# Fitting a minibinder to an acyl dehydratase

How do you hold on to a surface that is part grease, part bare backbone and part positive charge? This site on an acyl dehydratase from Variovorax sp. HW608 poses all three problems, with hydrophobic helices beside an exposed strand edge and a patch rich in arginine and lysine. All structures and binding outcomes here are computational estimates, and none has been measured.

Target sequence: MGWYYEDFTPGRSIVTPRRTITEADVIGFAGLSGDFNPLHVDELFAREAGYGGRIAHGPMVLGMALGMGAQAGLFSGTVLGMLGVQWAFHSPVRAGDTLHAVISVAGARTTRKPGRGIVDLRFEIRSATQELVQSGQCQIMFACRTNRDMEQVAVQ

Starting binder: DDDDEDEEDEDEKAFEAMFSIMRELRADDPDISDDDFILFFILKMQRKLQNAGYAHYVGTTVSLRFGSS

The 69-residue binder meets the site with an acidic N-terminus, two helices and a strand. Each variant is compared with its parent, the best design up to that point, and every mutation is in the binder.

## The strand and its neighboring helix

Is binding better after Ser63→Leu and Phe66→Met, or not?

Result: Not. It's predicted to be far worse. In the parent, Ser63 only grazes target Val85 and Gln86, while Phe66 rests against target Leu83 and shares a backbone hydrogen bond with it. The variant has no reliable placement on the target. Losing the ring may loosen the strand's end, but either mutation could be responsible.

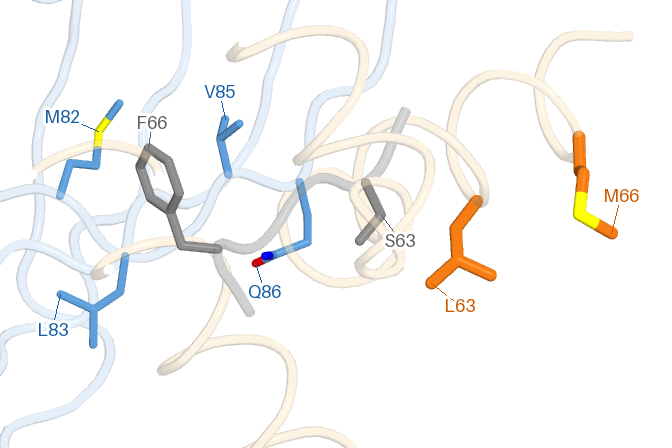
Ser63→Leu and Phe66→Met on the parent's pose near target Leu83, Val85 and Gln86, with old side chains gray, new ones orange and target residues blue. Dashes in these pictures mark polar contacts in a single prediction; the description keeps to bonds found in a majority of the models.

Do Arg47→Met and Gln50→Leu increase binding, decrease it or leave it unchanged?

Result: Decreased, by prediction. On helix 2, Arg47 hydrogen-bonds to the backbone of target Ser33, and Gln50 lies against target Asp35. Neither replacement side chain can donate a hydrogen bond, and the binder's position becomes uncertain. This rim probably prefers polar partners, so the starting design stays.

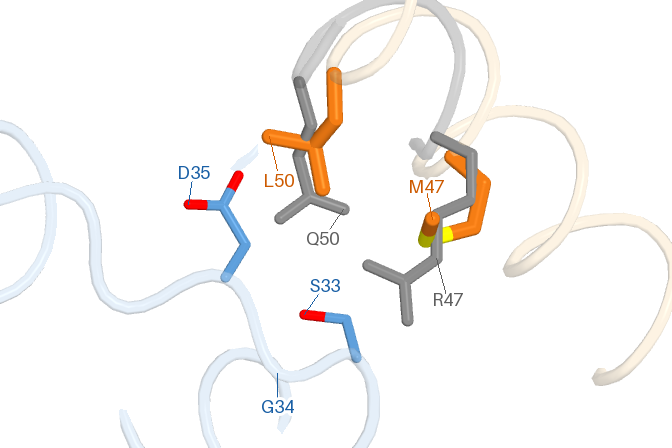
Arg47→Met and Gln50→Leu beside target Ser33, Gly34 and Asp35.

What's the binding verdict on Arg65→Tyr?

Result: Favorable: stronger predicted binding. Arg65, on the strand, touches target Gly84 but sits near the like charge of target Arg109. Tyrosine keeps the glycine contact and adds target Leu83 and Gln139, while binder Thr61 picks up target Ala88. Broader packing and relief from repulsion plausibly both help. This variant becomes the parent.

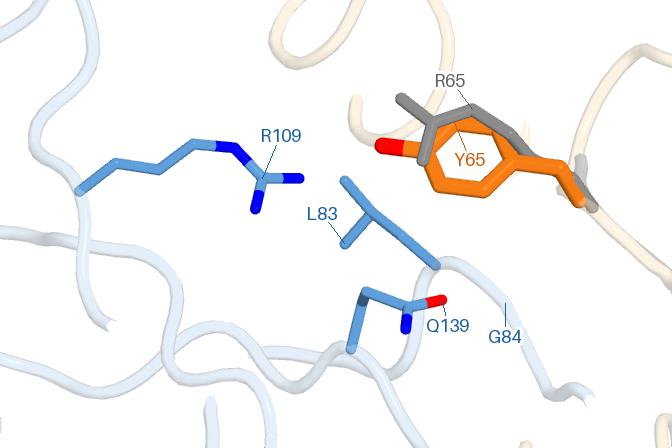
Arg65→Tyr among target Leu83, Gly84, Arg109 and Gln139.

## The helices and the loop before the strand

Do Asp34→Phe and His56→Asp make binding better, or not?

Result: Better, yes, as modelled. Asp34, on helix 2, has no lasting partner, whereas phenylalanine reaches a hydrophobic cluster of target Leu66, Phe75 and Val79. In the loop, Asp56 retains the histidine's hydrogen bond and packing with target Tyr51 but gives up target Leu39. The ring's new contacts are the more obvious explanation, though the mutations aren't tested apart. Both carry forward.

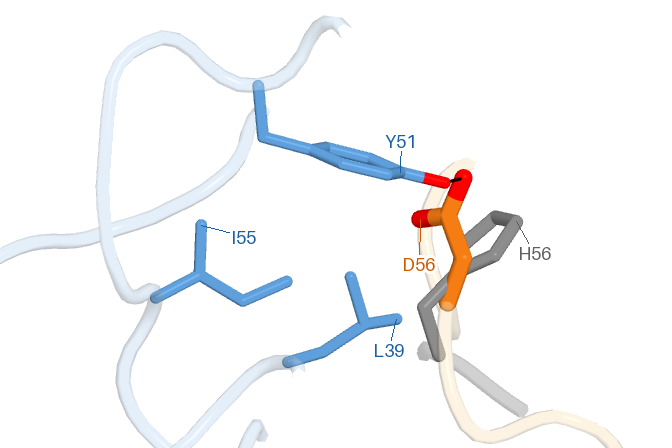
His56→Asp near target Leu39, Tyr51 and Ile55.

How would you classify binding after Phe15→Tyr and Ile42→Ser: increased, decreased or unchanged?

Result: Increased, the prediction says. On helix 1, Tyr15 keeps the phenylalanine's contacts with target Leu80, Arg116 and Met141 and also touches target Leu83. On helix 2, Ser42 still meets target Phe29 but trades the isoleucine's packing against target Pro59 and Leu62 for a hydrogen bond to the backbone of target Gly63. A small polar residue may suit a hydrophobic face when it finds such a partner. The pair shares the credit and joins the parent.

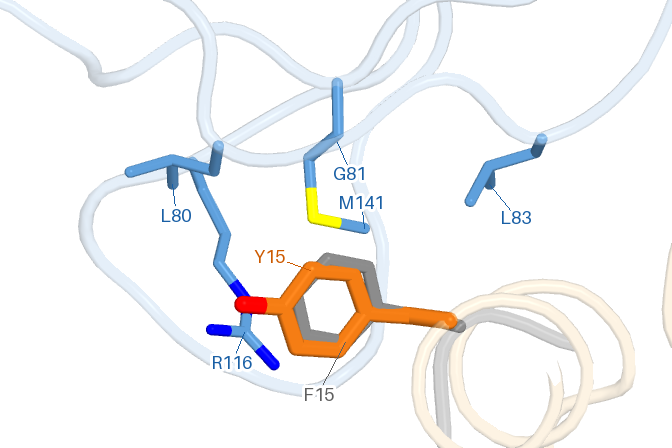
Phe15→Tyr beside target Leu80, Leu83, Arg116 and Met141.

What's the verdict on Tyr57→Ser with Tyr65→Arg?

Result: Indifferent: no real change in predicted binding. Loop residue Tyr57 lies against target Ile55, His57, Gly58 and Phe89 and hydrogen-bonds to the target's backbone, while serine keeps only Phe89. Arg65 loses the tyrosine's contacts with target Leu83 and Gln139 and its hydrogen bond to target Arg109, restoring the charge conflict. Some new packing by binder Ala14 and Met45 may compensate, but the contacts don't really explain the tie. The parent keeps both tyrosines.

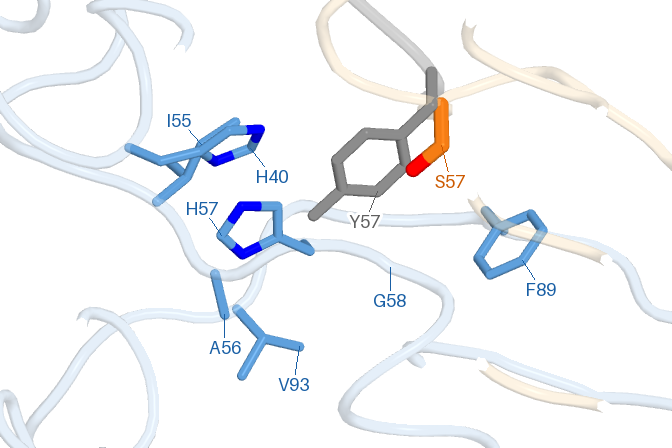
Tyr57→Ser near target Ile55, Ala56, His57, Gly58 and Phe89.

## The binder's loops and the paired strands

Is binding better with Asp9→Glu and Ser63→Asp?

Result: No, it's computed to be far worse. Asp9, in the N-terminal loop, touches target Arg112 and hydrogen-bonds to its backbone. Ser63 sits against target Gln86. One mutation lengthens an acid and the other puts a charge on the strand, and together they leave no dependable binding mode. This variant can't tell us which matters more.

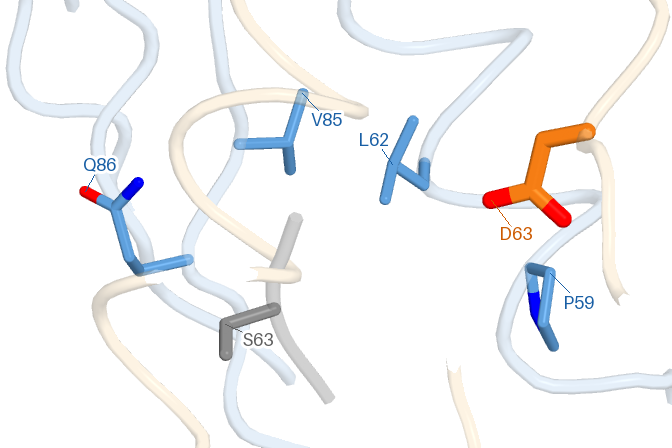
Ser63→Asp on the parent's pose, near target Val85 and Gln86.

Is binding increased, decreased or unchanged by Ala55→Ile and Val62→Glu?

Result: Decreased, by a large predicted margin. Ala55, in the loop, just brushes target Asn37 and Leu39. Val62 pairs its backbone with target Trp87 and packs against target Phe89. The variant finds no convincing fit. Glutamate is less suited than valine to both a strand and an aromatic neighbor, although the bulkier Ile55 may also interfere.

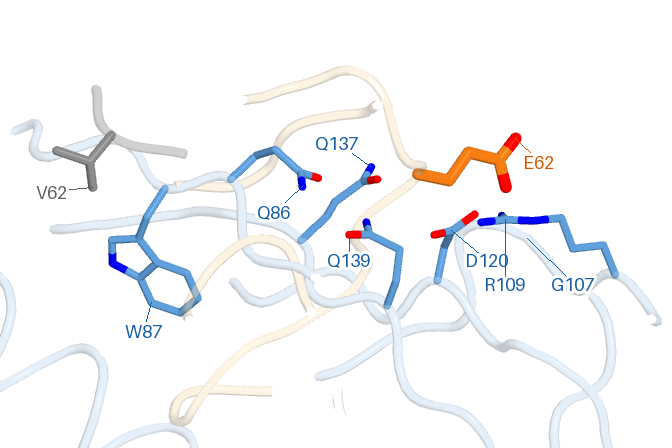
Val62→Glu on the parent's pose, with target Gln86, Trp87 and Arg109 among the residues drawn.

## Along helix 2

What's the binding verdict on Met45→Ala?

Result: Unfavorable: much weaker predicted binding. Met45 reaches both target Pro59 and target Val85, bridging a helix and the strand edge. With alanine, the complex can't be modelled reliably. A lone methyl group probably leaves a gap where the long, flexible side chain fits.

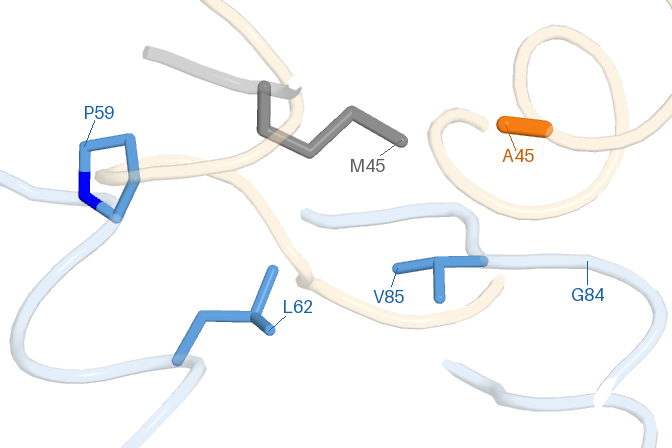
Met45→Ala on the parent's pose, among target Pro59, Leu62 and Val85.

Is binding better after Phe41→Tyr, or not?

Result: Not. It's expected to be much worse. Phe41 lies across target Met82, Gly84 and Val85, but the tyrosine holds no persistent contact. Binder Met18, Gln46 and Tyr57 each lose a partner too. This spot seems closely fitted to phenylalanine, perhaps lacking room or a hydrogen-bond partner for a hydroxyl.

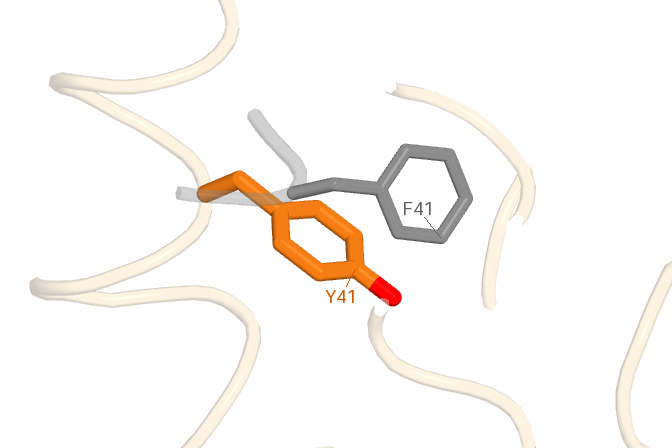
Phe41→Tyr, with the parent binder overlaid on the variant's pose.

How does Leu39→Val affect binding: increased, decreased or unchanged?

Result: Essentially unchanged in the prediction. Leu39 only skims target Leu32, and the shorter valine has no regular partner. Binder Met45 also loses its contact with target Val85, without apparent cost. Position 39 looks peripheral, and the parent keeps its leucine.

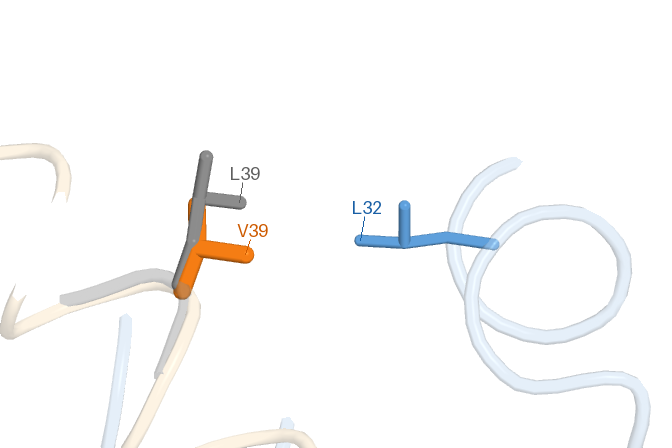
Leu39→Val beside target Leu32.

## Around the basic patch

What's the verdict on Asp9→Glu by itself?

Result: Unfavorable: far weaker binding is predicted. Glutamate loses the aspartate's packing and hydrogen bond with target Arg112. The binder shifts, and its Glu12 lets go of target Thr111 and Lys113. Since the charge is the same, side-chain length is the likely issue. This mutation could account for the earlier drop with Ser63→Asp, leaving the effect of Asp63 unknown.

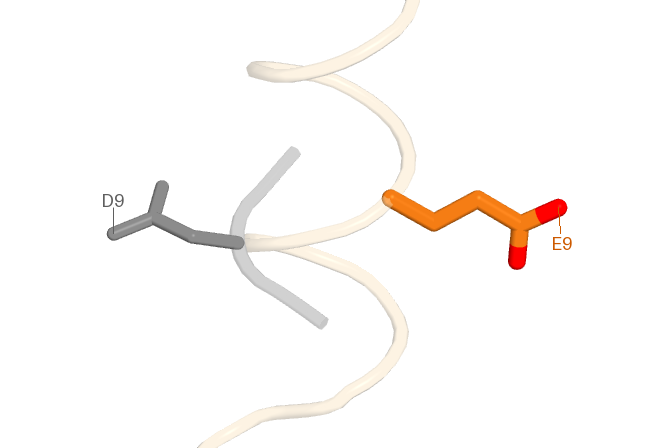
Asp9→Glu, with the parent binder superimposed on the variant's pose.

Is binding better after Glu12→Ala and Ala14→Asn?

Result: No, far worse as modelled. On helix 1, Glu12 forms a salt bridge with target Arg116, hydrogen-bonds to target Thr111 and touches target Lys113. Ala14 makes only glancing contact with target Leu83. The variant has no trustworthy pose. Removing the well-connected acid is the likelier cause, but a polar asparagine beside leucine may add to it.

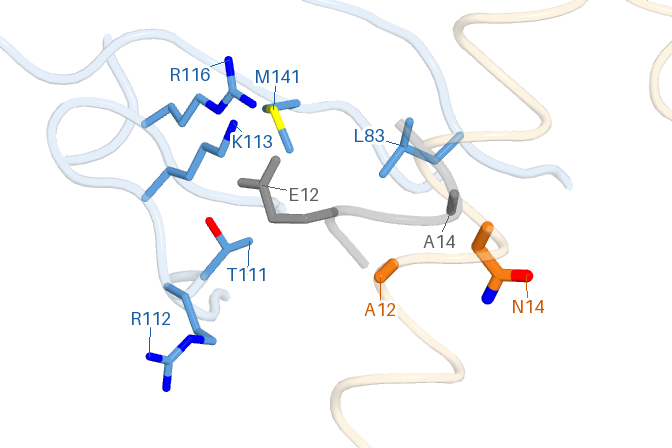
Glu12→Ala and Ala14→Asn on the parent's pose, near target Leu83, Thr111, Lys113 and Arg116.

Do Glu7→Lys and Phe41→Ser increase binding, decrease it or leave it unchanged?

Result: Decreased sharply, by prediction. Lysine puts a positive charge where Glu7, in the N-terminal loop, forms a salt bridge with target Arg112. Serine removes the ring that covers target Met82, Gly84 and Val85. Either loss could explain why the binder no longer settles in a clear position.

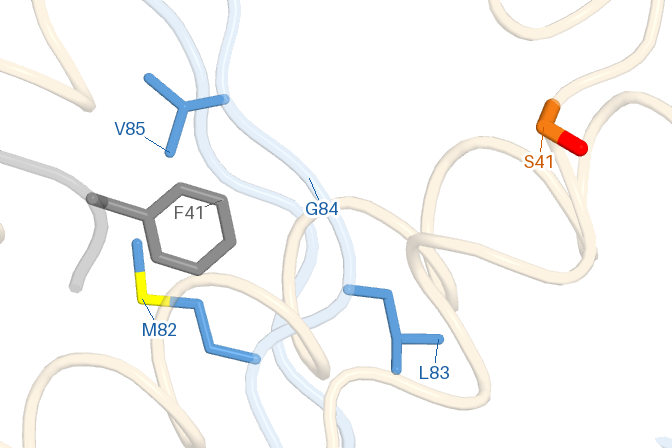
Phe41→Ser on the parent's pose, beside target Met82, Gly84 and Val85.

## The hydrophobic face and its borders

What's the binding verdict on Phe34→Tyr?

Result: Unfavorable: much weaker computed binding. In this parent, Phe34 nestles among target Leu66, Ala70, Phe75 and Val79. With tyrosine, the placement on the target is unreliable. The starting aspartate stayed clear of this cluster, whereas a ring that reaches in would presumably bury its hydroxyl among nonpolar groups.

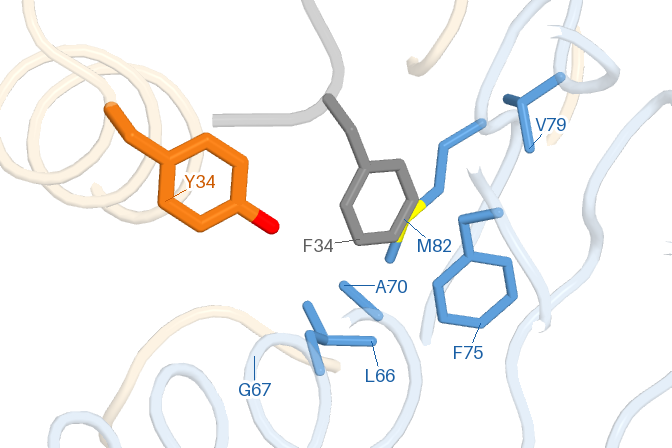
Phe34→Tyr on the parent's pose, among target Leu66, Ala70, Phe75 and Val79.

Is binding better after Tyr15→Gln, or not?

Result: Not. It's predicted to be far worse. Glutamine keeps target Met141 and gains a hydrogen bond to the backbone of target Leu80, but loses the ring's packing against target Leu80, Leu83 and Arg116. Binder Asp9 and Glu12 also lose contacts at the basic patch. An aromatic ring here, whether phenylalanine or tyrosine, seems to steady this end of the binder.

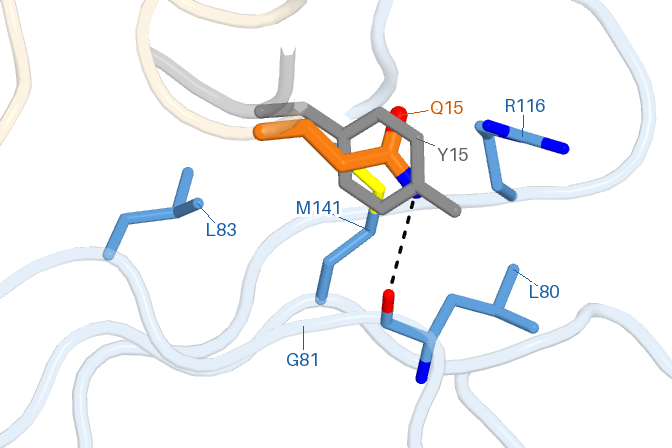
Tyr15→Gln near target Leu80, Leu83, Arg116 and Met141.

How would you classify binding after Leu39→Arg and Tyr65→Glu: increased, decreased or unchanged?

Result: Decreased, according to the prediction. Arg39 replaces a marginal contact with target Leu32 and finds no steady partner. Glu65 hydrogen-bonds to target Gln86 but loses the tyrosine's packing on target Leu83, Gly84 and Gln139. It also drops the hydrogen bond to target Arg109 without forming a salt bridge. Opposite charge may not make up for the ring, though Arg39 could share the blame.

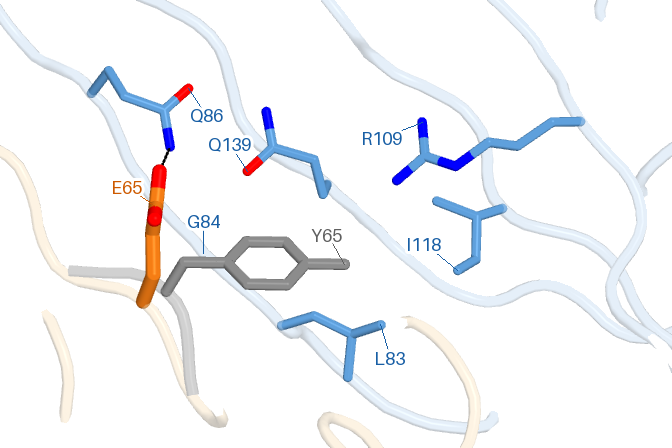
Tyr65→Glu near target Leu83, Gly84, Gln86, Arg109 and Gln139.

## What this target wants

The best design carries Phe15→Tyr, Asp34→Phe, Ile42→Ser, His56→Asp and Arg65→Tyr. Its interface is modelled with confidence, and its predicted binding is far better than the starting binder's.

Final binder: DDDDEDEEDEDEKAYEAMFSIMRELRADDPDISFDDFILFFSLKMQRKLQNAGYADYVGTTVSLYFGSS

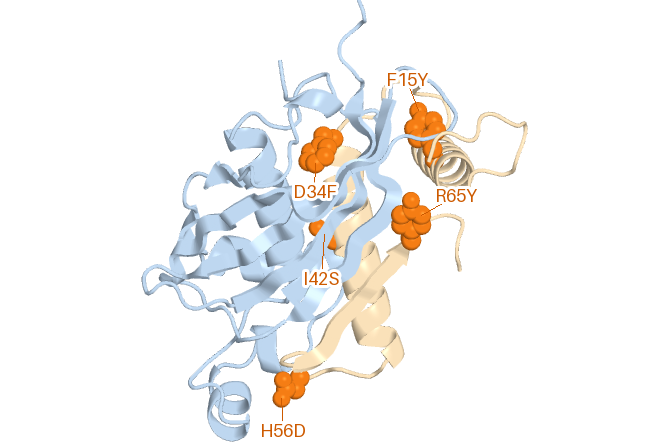
The final complex, with the target pale blue, the binder pale orange and side chains that differ from the start as orange spheres.

The predictions favor closely fitted hydrophobic side chains on the binder's helices: phenylalanine at 34 and 41, methionine at 45 and an aromatic ring at 15. Ser42 fits alongside them with a hydrogen bond to the target's backbone, though it is only tested together with Tyr15.

The binder's strand pairs with the target's edge from Leu83 to Phe89. Tyrosine is favored at binder position 65, where it packs and hydrogen-bonds to target Arg109. At the basic patch, the predictions favor the short Asp9 specifically. Paired mutations give weaker support for keeping the binder's acidic Glu7 and Glu12, polar Arg47 and Gln50, and hydrophobic Val62 and Phe66. Position 39 tolerates valine as well as leucine.

The predictions argue against adding a hydroxyl to the binder's Phe34 or Phe41, trimming Met45 to alanine, swapping the ring at 15 for glutamine, or lengthening Asp9. On this target, even one extra oxygen or methylene can undo a modelled fit.